Nanobody design against a bacteriophage protein: trial notes

The target was a bacteriophage protein of bacterial origin, possibly one domain of a longer sequence. The binder was a nanobody (VHH) of 119 residues. Both chains are numbered sequentially from the first residue shown.

Target sequence: MANALYDKGREAFLNGGINWTSDTIKVLLVTSAYTPNLATHQYRSDISSGVTATSAALTGKGSTAGVANAAGVTYSAVTGSVSNALVIFKDTGTASTSPLIAYIDTATGIPVTPNGGDVNIAWDTGANKIFKL
Starting binder sequence: QVQLVESGGGLVQAGGSLRLSCAASGSISSNNLTGWYRQAPGKQRELVATIFNDGKTYYADSVKGRFTISRDNAKNTVYLQMNSLKPEDTAVYYCRHVEKDDYYVTVYWGQGTQVTVSS

Folding the sequences together gives this model.
Amino acid sequence: MANALYDKGREAFLNGGINWTSDTIKVLLVTSAYTPNLATHQYRSDISSGVTATSAALTGKGSTAGVANAAGVTYSAVTGSVSNALVIFKDTGTASTSPLIAYIDTATGIPVTPNGGDVNIAWDTGANKIFKL
Amino acid sequence: QVQLVESGGGLVQAGGSLRLSCAASGSISSNNLTGWYRQAPGKQRELVATIFNDGKTYYADSVKGRFTISRDNAKNTVYLQMNSLKPEDTAVYYCRHVEKDDYYVTVYWGQGTQVTVSS
Repeated sequence: MANALYDKGREAFLNGGINWTSDTIKVLLVTSAYTPNLATHQYRSDISSGVTATSAALTGKGSTAGVANAAGVTYSAVTGSVSNALVIFKDTGTASTSPLIAYIDTATGIPVTPNGGDVNIAWDTGANKIFKL
Repeated sequence: QVQLVESGGGLVQAGGSLRLSCAASGSISSNNLTGWYRQAPGKQRELVATIFNDGKTYYADSVKGRFTISRDNAKNTVYLQMNSLKPEDTAVYYCRHVEKDDYYVTVYWGQGTQVTVSS
């Protein structure tokens, strides 16, 4: 399954609002309580429910031929309902100005039924990796 | 700040029982969970059991039916009752306490208690 970018995230890349390699990028672990609207959802503040964990800043970020990559993600002590997707966003320190980038429903480590332990996510190793612009 | 003290480890014959205790002191938030982990020589630390703030529990398949996790809120103490012990249960057992809020996950570890199950 191909991973999907938010339209407003594509615009933020085009307008210079997101630098994949230098900006602080974080990843949400979400349940089905969050339904993405790729056409209208724009900021972290548009996600009001379904978040079970927020990652530390992504490391090892890079790009080749328009394809984004990074190191995997670990979430500490995950609780709550089954988490089945990830949301990548730029963290500006303020939810209403933190642009959403991508909704990812295919990665090693999801879906996960939380057991109070840690969850490790590995990105897809196919041609598009995390996503391709 | 939370401090954890594990106790109750020791040497026991196969088929025997031990009860581990993890006493927490300091400011304990209402949104927390506690887990027992173990690490055998040459192996990675593994989750054994979790008790969530609402009292729900999780057990690893290898201990299900033999181990029971419980909590005494008045004493801020979490217990692991280990029955029908096997030599494969030999490990250092660690208590892990996790405090969560909207922005932070704070993890505390005990120093560990040795459990040795002789054949």

The starting binder met two target loops, one around A77 and T79, the other running from N115 to D118. From CDR2, binder F52 packed against T79, N115 and G116, Y58 packed against N115, and T50 hydrogen-bonded to the backbone of N115. Framework residue L47 also lay against N115. From CDR3, R96 formed a salt bridge with D118, V98 packed on A77, and K100 hydrogen-bonded to T79 and to the backbone of A77. Most of these target residues are small or uncharged; D118 is acidic.

All structures and effects described here were computed by a prediction model, not measured, and real binding may differ. Each trial was compared with the current lead, the best design up to that point.

Trial 1. The substitutions were F52I/Y58N, both in CDR2. F52 had covered T79, N115 and G116, and Y58 had packed on N115. If F52I/Y58N were made, binding to the target would probably be compromised, so the starting design stayed the lead. Neither new side chain could be placed reliably. Both changes removed an aromatic ring, which may have cost packing on the N115 loop, but the pair does not show which mattered more.

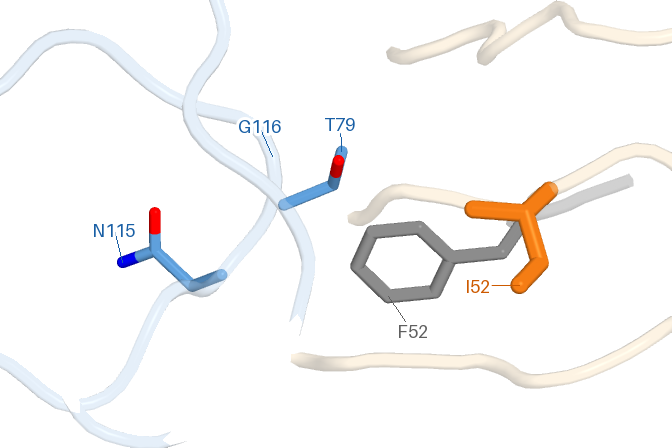
Close-up of F52I (old side chain gray, new one orange, target blue), laid onto the earlier design's pose, with target residues T79, N115 and G116. Each close-up shows one of several predicted models, with close polar atoms joined by dashes; the description keeps to bonds found in a majority of the models.

Trial 2. T50E/F52Q/Y58D changed three CDR2 residues at once: T50, which hydrogen-bonded to the backbone of N115, and the two aromatics that packed around it. T50E/F52Q/Y58D was predicted to make binding much weaker, and the lead was unchanged. The model gave no dependable position for any of the three. A likely reason is that two acids and a polar amide replaced uncharged or aromatic side chains, though the shares cannot be separated.

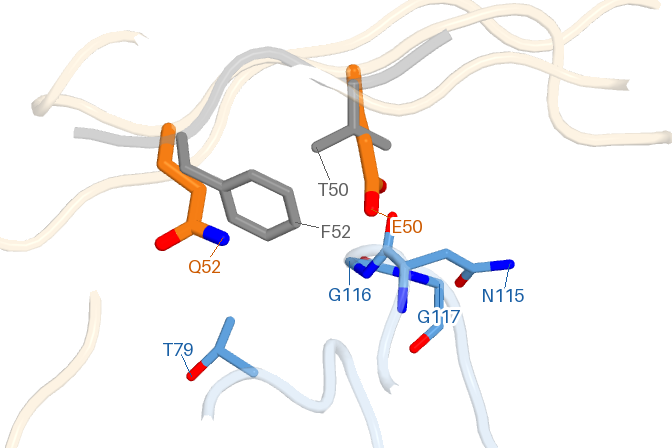
Close-up of T50E and F52Q, laid onto the earlier design's pose, with target residues T79, N115, G116 and G117.

Trial 3. T50S/Y58D/K100T combined two CDR2 substitutions with one in CDR3. T50 and Y58 both met N115, while K100 hydrogen-bonded to T79 and to the backbone of A77. Assuming the binder acquired T50S/Y58D/K100T, the complex was expected to be far less stable, and the lead stood. The new contacts were not resolved with confidence. K100T replaced a long, charged side chain with a short, neutral one, which may have contributed, but so may either of the others.

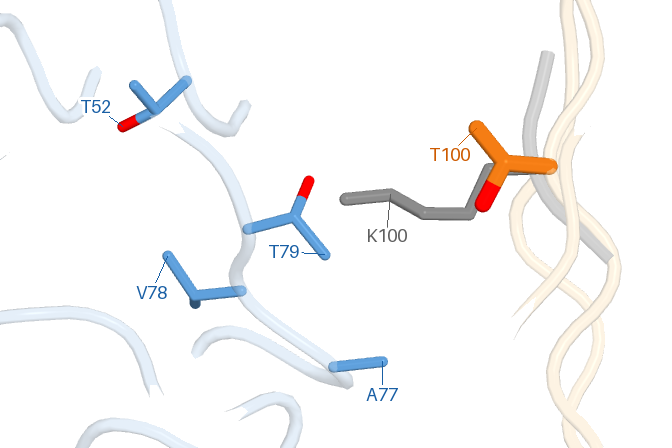
Close-up of K100T, laid onto the earlier design's pose, with target residues T52, A77, V78 and T79.

Trial 4. N53S was a single CDR2 substitution at a residue with no steady contact to the target. With N53S in place, the binder was predicted to match the current lead, which was kept. S53 made no steady contact either, so swapping one small polar residue for another here probably left the interface as it was.

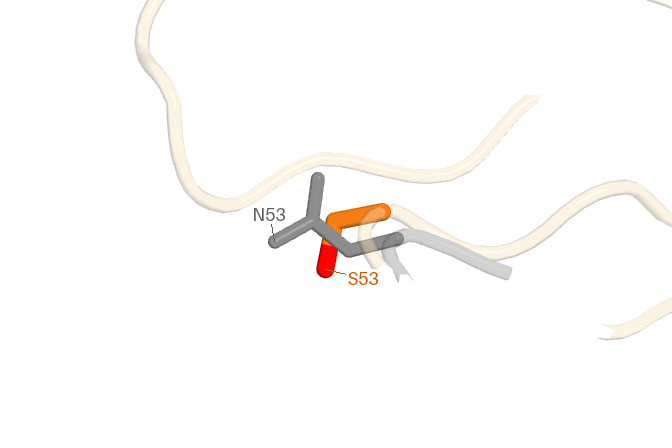
Close-up of N53S, with no target residue close enough to be drawn.

Trial 5. Y58L tested Y58 alone, the CDR2 residue that packed on N115. If Y58L were made, binding would probably be badly compromised, and the lead did not change. L58 had no reliable placement. Leucine is hydrophobic but has no aromatic ring, so the ring was probably part of what made Y58 useful against N115.

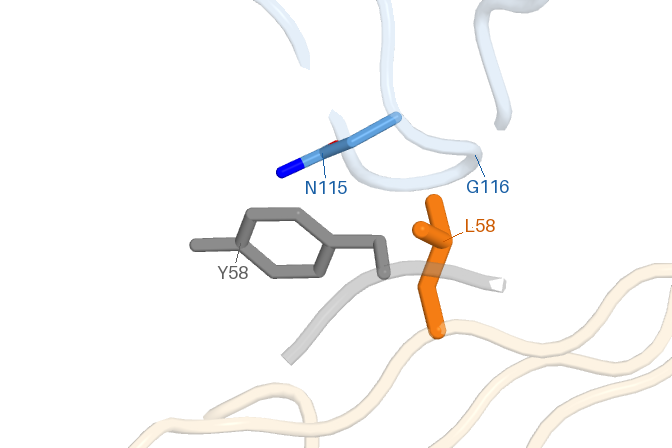
Close-up of Y58L, with target residues N115 and G116.

Trial 6. R96Q replaced the CDR3 arginine that formed a salt bridge with D118. R96Q was predicted to make binding much weaker, and the lead was retained. Q96 could not be positioned with confidence. Glutamine is polar but uncharged, so it cannot form a salt bridge with the acidic D118, and that loss is the likely reason.

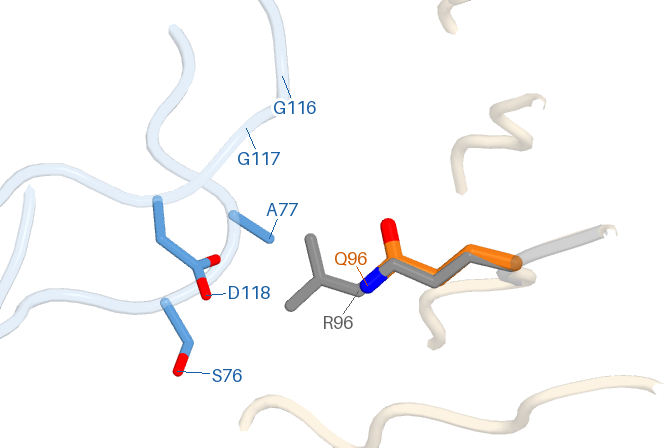
Close-up of R96Q, laid onto the earlier design's pose, with target residues S76, A77, G116, G117 and D118.

Trial 7. K100R/V107L changed two CDR3 residues. K100 hydrogen-bonded to T79 and the backbone of A77; V107 had no steady contact. Assuming the binder acquired K100R/V107L, the complex was expected to be more stable, and this design became the current lead. R100 kept the bond to the A77 backbone but not the one to T79. L107 came just within reach of S76 and A77, and R96 gained a hydrogen bond to the backbone of G116. These gains may have outweighed the lost bond, though the two substitutions were not separated.

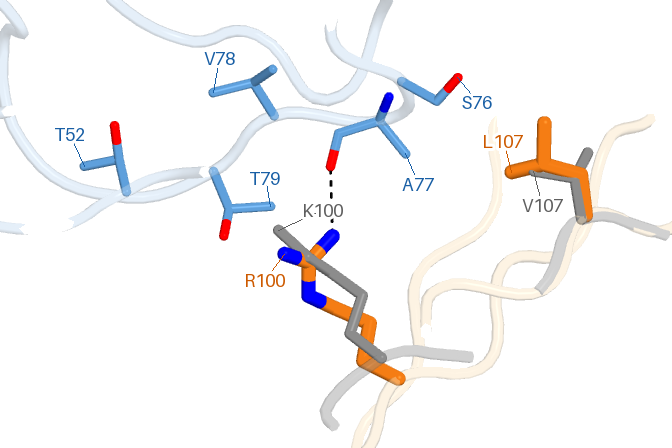
Close-up of K100R and V107L, with target residues T52, S76, A77, V78 and T79.

Trial 8. F52L/R96N/L107N altered the new lead at three places: F52 on T79, N115 and G116; R96, bonded to D118 and the G116 backbone; and L107, lightly touching S76 and A77. With F52L/R96N/L107N in place, the binder was predicted to fall far behind the current lead, which was kept. None of the new side chains had a trustworthy pose. Asparagine at 96 carries no charge to pair with D118, a probable part of the loss.

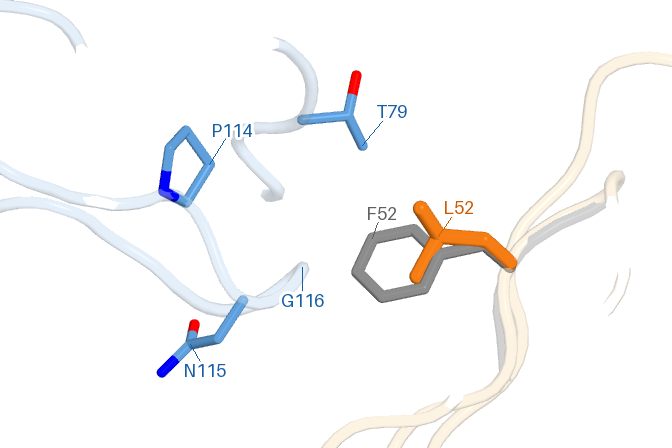
Close-up of F52L, laid onto the earlier design's pose, with target residues T79, P114, N115 and G116.

Trial 9. R100T was made alone, at the CDR3 residue that hydrogen-bonded to the backbone of A77. If R100T were made, binding would probably be severely compromised, and the lead remained. T100 had no steady contact with the target. Threonine is much smaller than arginine and was probably too short to keep the bond.

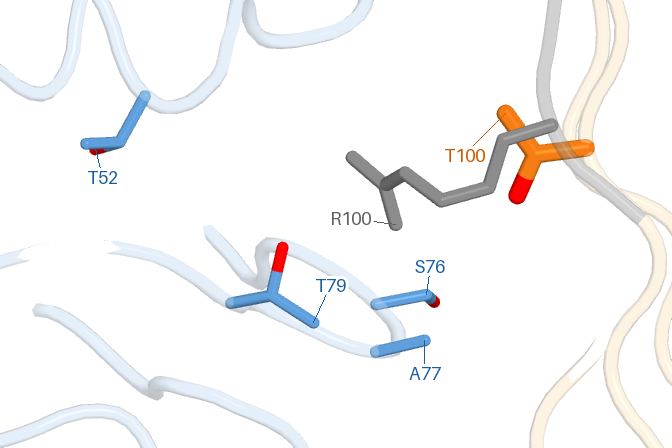
Close-up of R100T, with target residues T52, S76, A77 and T79.

Trial 10. L33M/Y58L/R100Y touched three loops: L33 in CDR1, lightly against T79 and G116; Y58 on N115; and R100, bonded to the A77 backbone. L33M/Y58L/R100Y was predicted to make binding much weaker, leaving the lead as it was. No new contact was modelled with confidence. Y58L had looked just as harmful alone, so the lost ring may account for much of this; the trial says little about the other two.

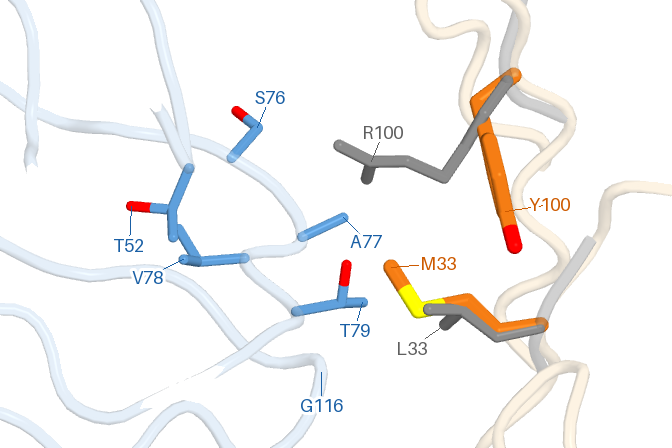
Close-up of L33M and R100Y, laid onto the earlier design's pose, with target residues T52, S76, A77, V78, T79 and G116.

Trial 11. F52Q/V98F/L107H replaced F52 on T79, N115 and G116, V98 on A77, and L107 beside S76 and A77. Assuming the binder acquired F52Q/V98F/L107H, the complex was expected to be far less stable, so the lead held. The model settled on no clear pose for the new residues. Replacing F52 with a polar amide may have cost packing, but the larger ring at 98 or the histidine at 107 could also be responsible.

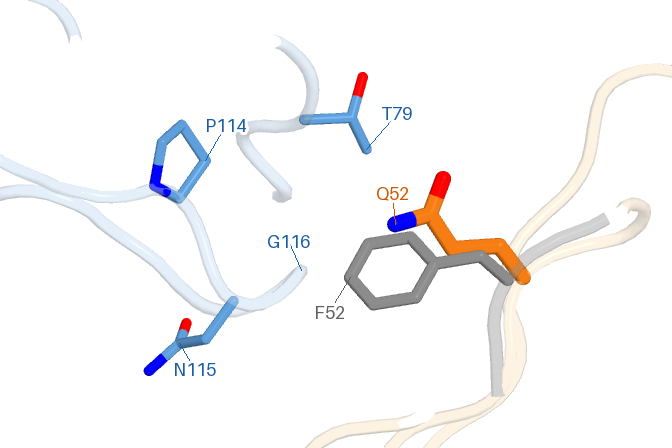
Close-up of F52Q, laid onto the earlier design's pose, with target residues T79, P114, N115 and G116.

Trial 12. R100Y was made alone, replacing the arginine that hydrogen-bonded to the backbone of A77. With R100Y in place, the binder was predicted to outperform the current lead, and it took over that role. Y100 kept the hydrogen bond to the A77 backbone and also packed on A77. The added contact from its aromatic ring is the likely reason.

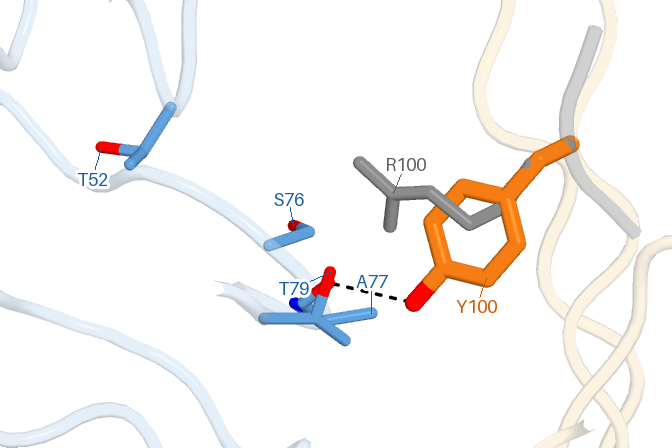
Close-up of R100Y, with target residues T52, S76, A77 and T79.

Trial 13. F52W/Y58T/L107W changed F52 on T79, N115 and G116, Y58 on N115, and L107, which now packed on S76. If F52W/Y58T/L107W were made, binding would probably be severely compromised, and the lead was unchanged. The new side chains were not placed reliably. Y58T removed a ring and the tryptophans added bulk; either could have done harm, and the trial does not separate them.

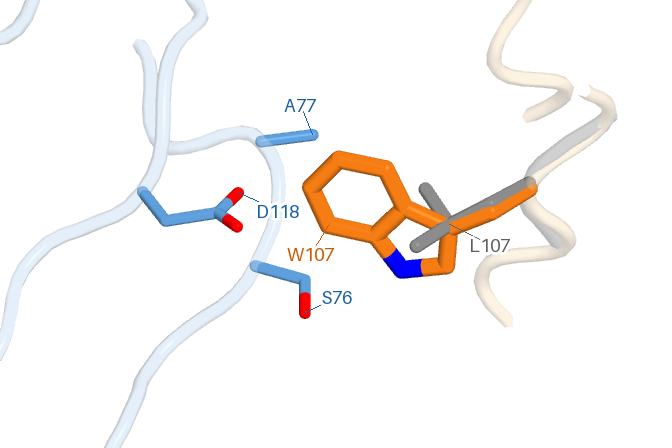
Close-up of L107W, laid onto the earlier design's pose, with target residues S76, A77 and D118.

Trial 14. L33F/Y58F placed phenylalanine at L33, which lightly touched T79 and G116, and at Y58, which packed on N115. L33F/Y58F was predicted to make binding no different, so the lead was not replaced. F33 packed on A77, T79 and G116, and F58 still packed on N115. R96 gained packing on A77, Y100 gained packing on T79, and the backbone of D102 gained a hydrogen bond to T54. Against that, Y100 lost its bond to the A77 backbone and L107 lost S76, so gains and losses may have cancelled.

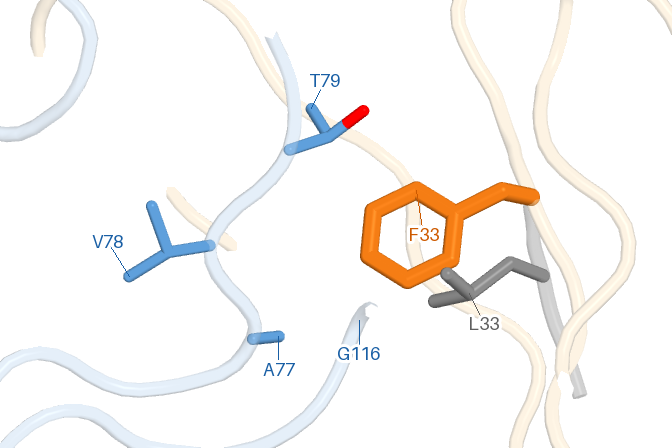
Close-up of L33F, with target residues A77, V78, T79 and G116.

Trial 15. F52E/Y100S replaced F52 on T79, N115 and G116, and Y100, which bonded to the A77 backbone and packed on A77. Assuming the binder acquired F52E/Y100S, the complex was expected to be less stable, and the lead was kept. E52 touched only T79, and S100 made no steady contact. T50 gained packing on G116, but L47 lost N115 and R96 lost its bond to the G116 backbone. Both new side chains were smaller and lacked a ring, which probably reduced packing.

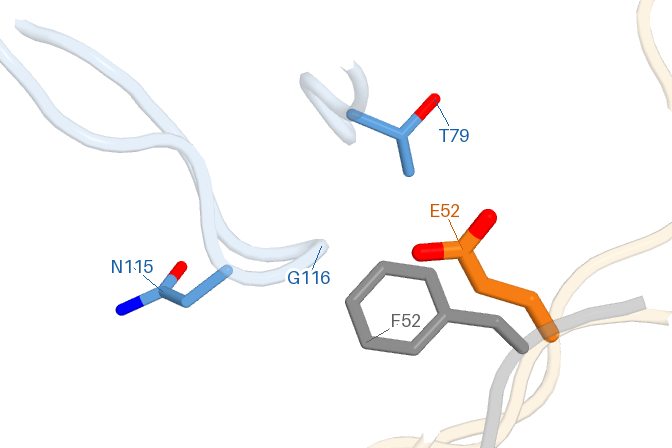
Close-up of F52E, with target residues T79, N115 and G116.

Trial 16. L33F/K56R/Y100R changed L33, lightly touching T79 and G116; K56 in CDR2, with no steady contact; and Y100, bonded to the A77 backbone and packed on A77. With L33F/K56R/Y100R in place, the binder was predicted to outperform the current lead, and it became the new one. F33 packed on A77, T79 and G116, and R100 bonded to the backbones of S76 and A77. R96 gained packing on A77; D102 packed on V51 and paired backbone to backbone with T54. L107 lost S76, and R56 still had no steady contact. The larger aromatic at 33 may have helped, but the three substitutions were not tested apart.

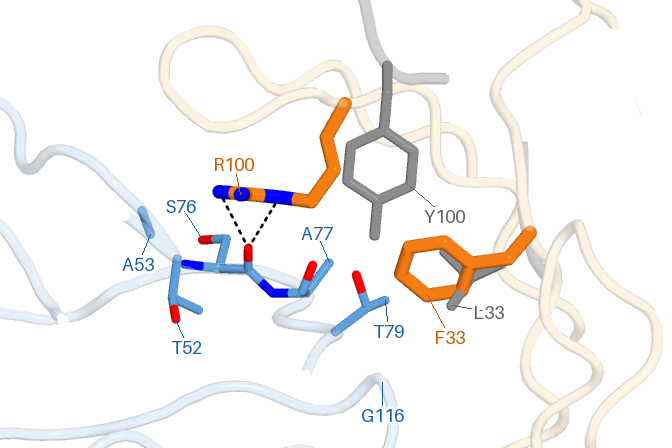
Close-up of L33F and Y100R, with target residues T52, A53, S76, A77, T79 and G116.

The trial 16 design was the best overall, predicted to bind far more strongly than the starting binder. It differed from it by L33F, K56R, K100R and V107L.

Final binder sequence: QVQLVESGGGLVQAGGSLRLSCAASGSISSNNFTGWYRQAPGKQRELVATIFNDGRTYYADSVKGRFTISRDNAKNTVYLQMNSLKPEDTAVYYCRHVERDDYYVTLYWGQGTQVTVSS

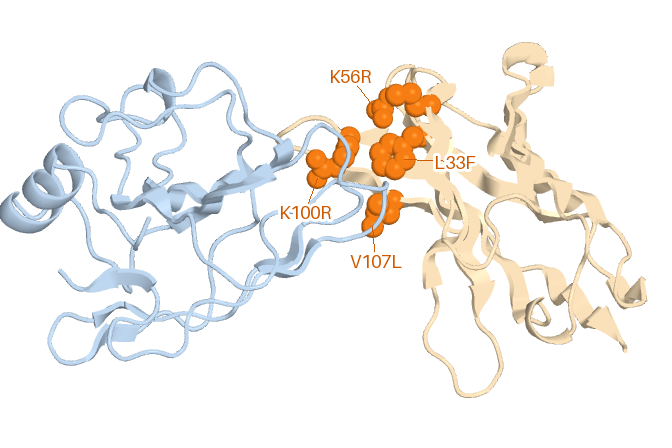
The whole final complex, target pale blue and binder pale orange, with side chains that differ from the start as orange spheres.

What this target wants from a binder, as far as the predictions go, is close packing on the A77–T79 and N115–G116 loops plus a positive charge facing D118. The clearest evidence comes from single substitutions. Position 58 favored an aromatic: leucine alone was strongly disfavored, while phenylalanine, tried with L33F, kept the contact with N115. Position 96 favored arginine, since neutral glutamine was strongly disfavored. Position 100 favored a side chain long enough to reach the A77 backbone; arginine and tyrosine both did so, and threonine did not.

Other lessons are less certain. Phenylalanine at 52 was never improved on, but its replacements always came with other changes, as did those of T50 and V98, so keeping all three is the cautious choice. Phenylalanine at 33 gained contacts both times it was tried, with one even result and one better one. Leucine at 107 arrived in an improved design, yet its contact with S76 was later lost without apparent harm. Positions 53 and 56 made no steady contact and offer little to work with. The predictions advise against losing the ring at 58, the charge at 96 or the reach at 100, and they give no support for acidic residues at 50, 52 or 58.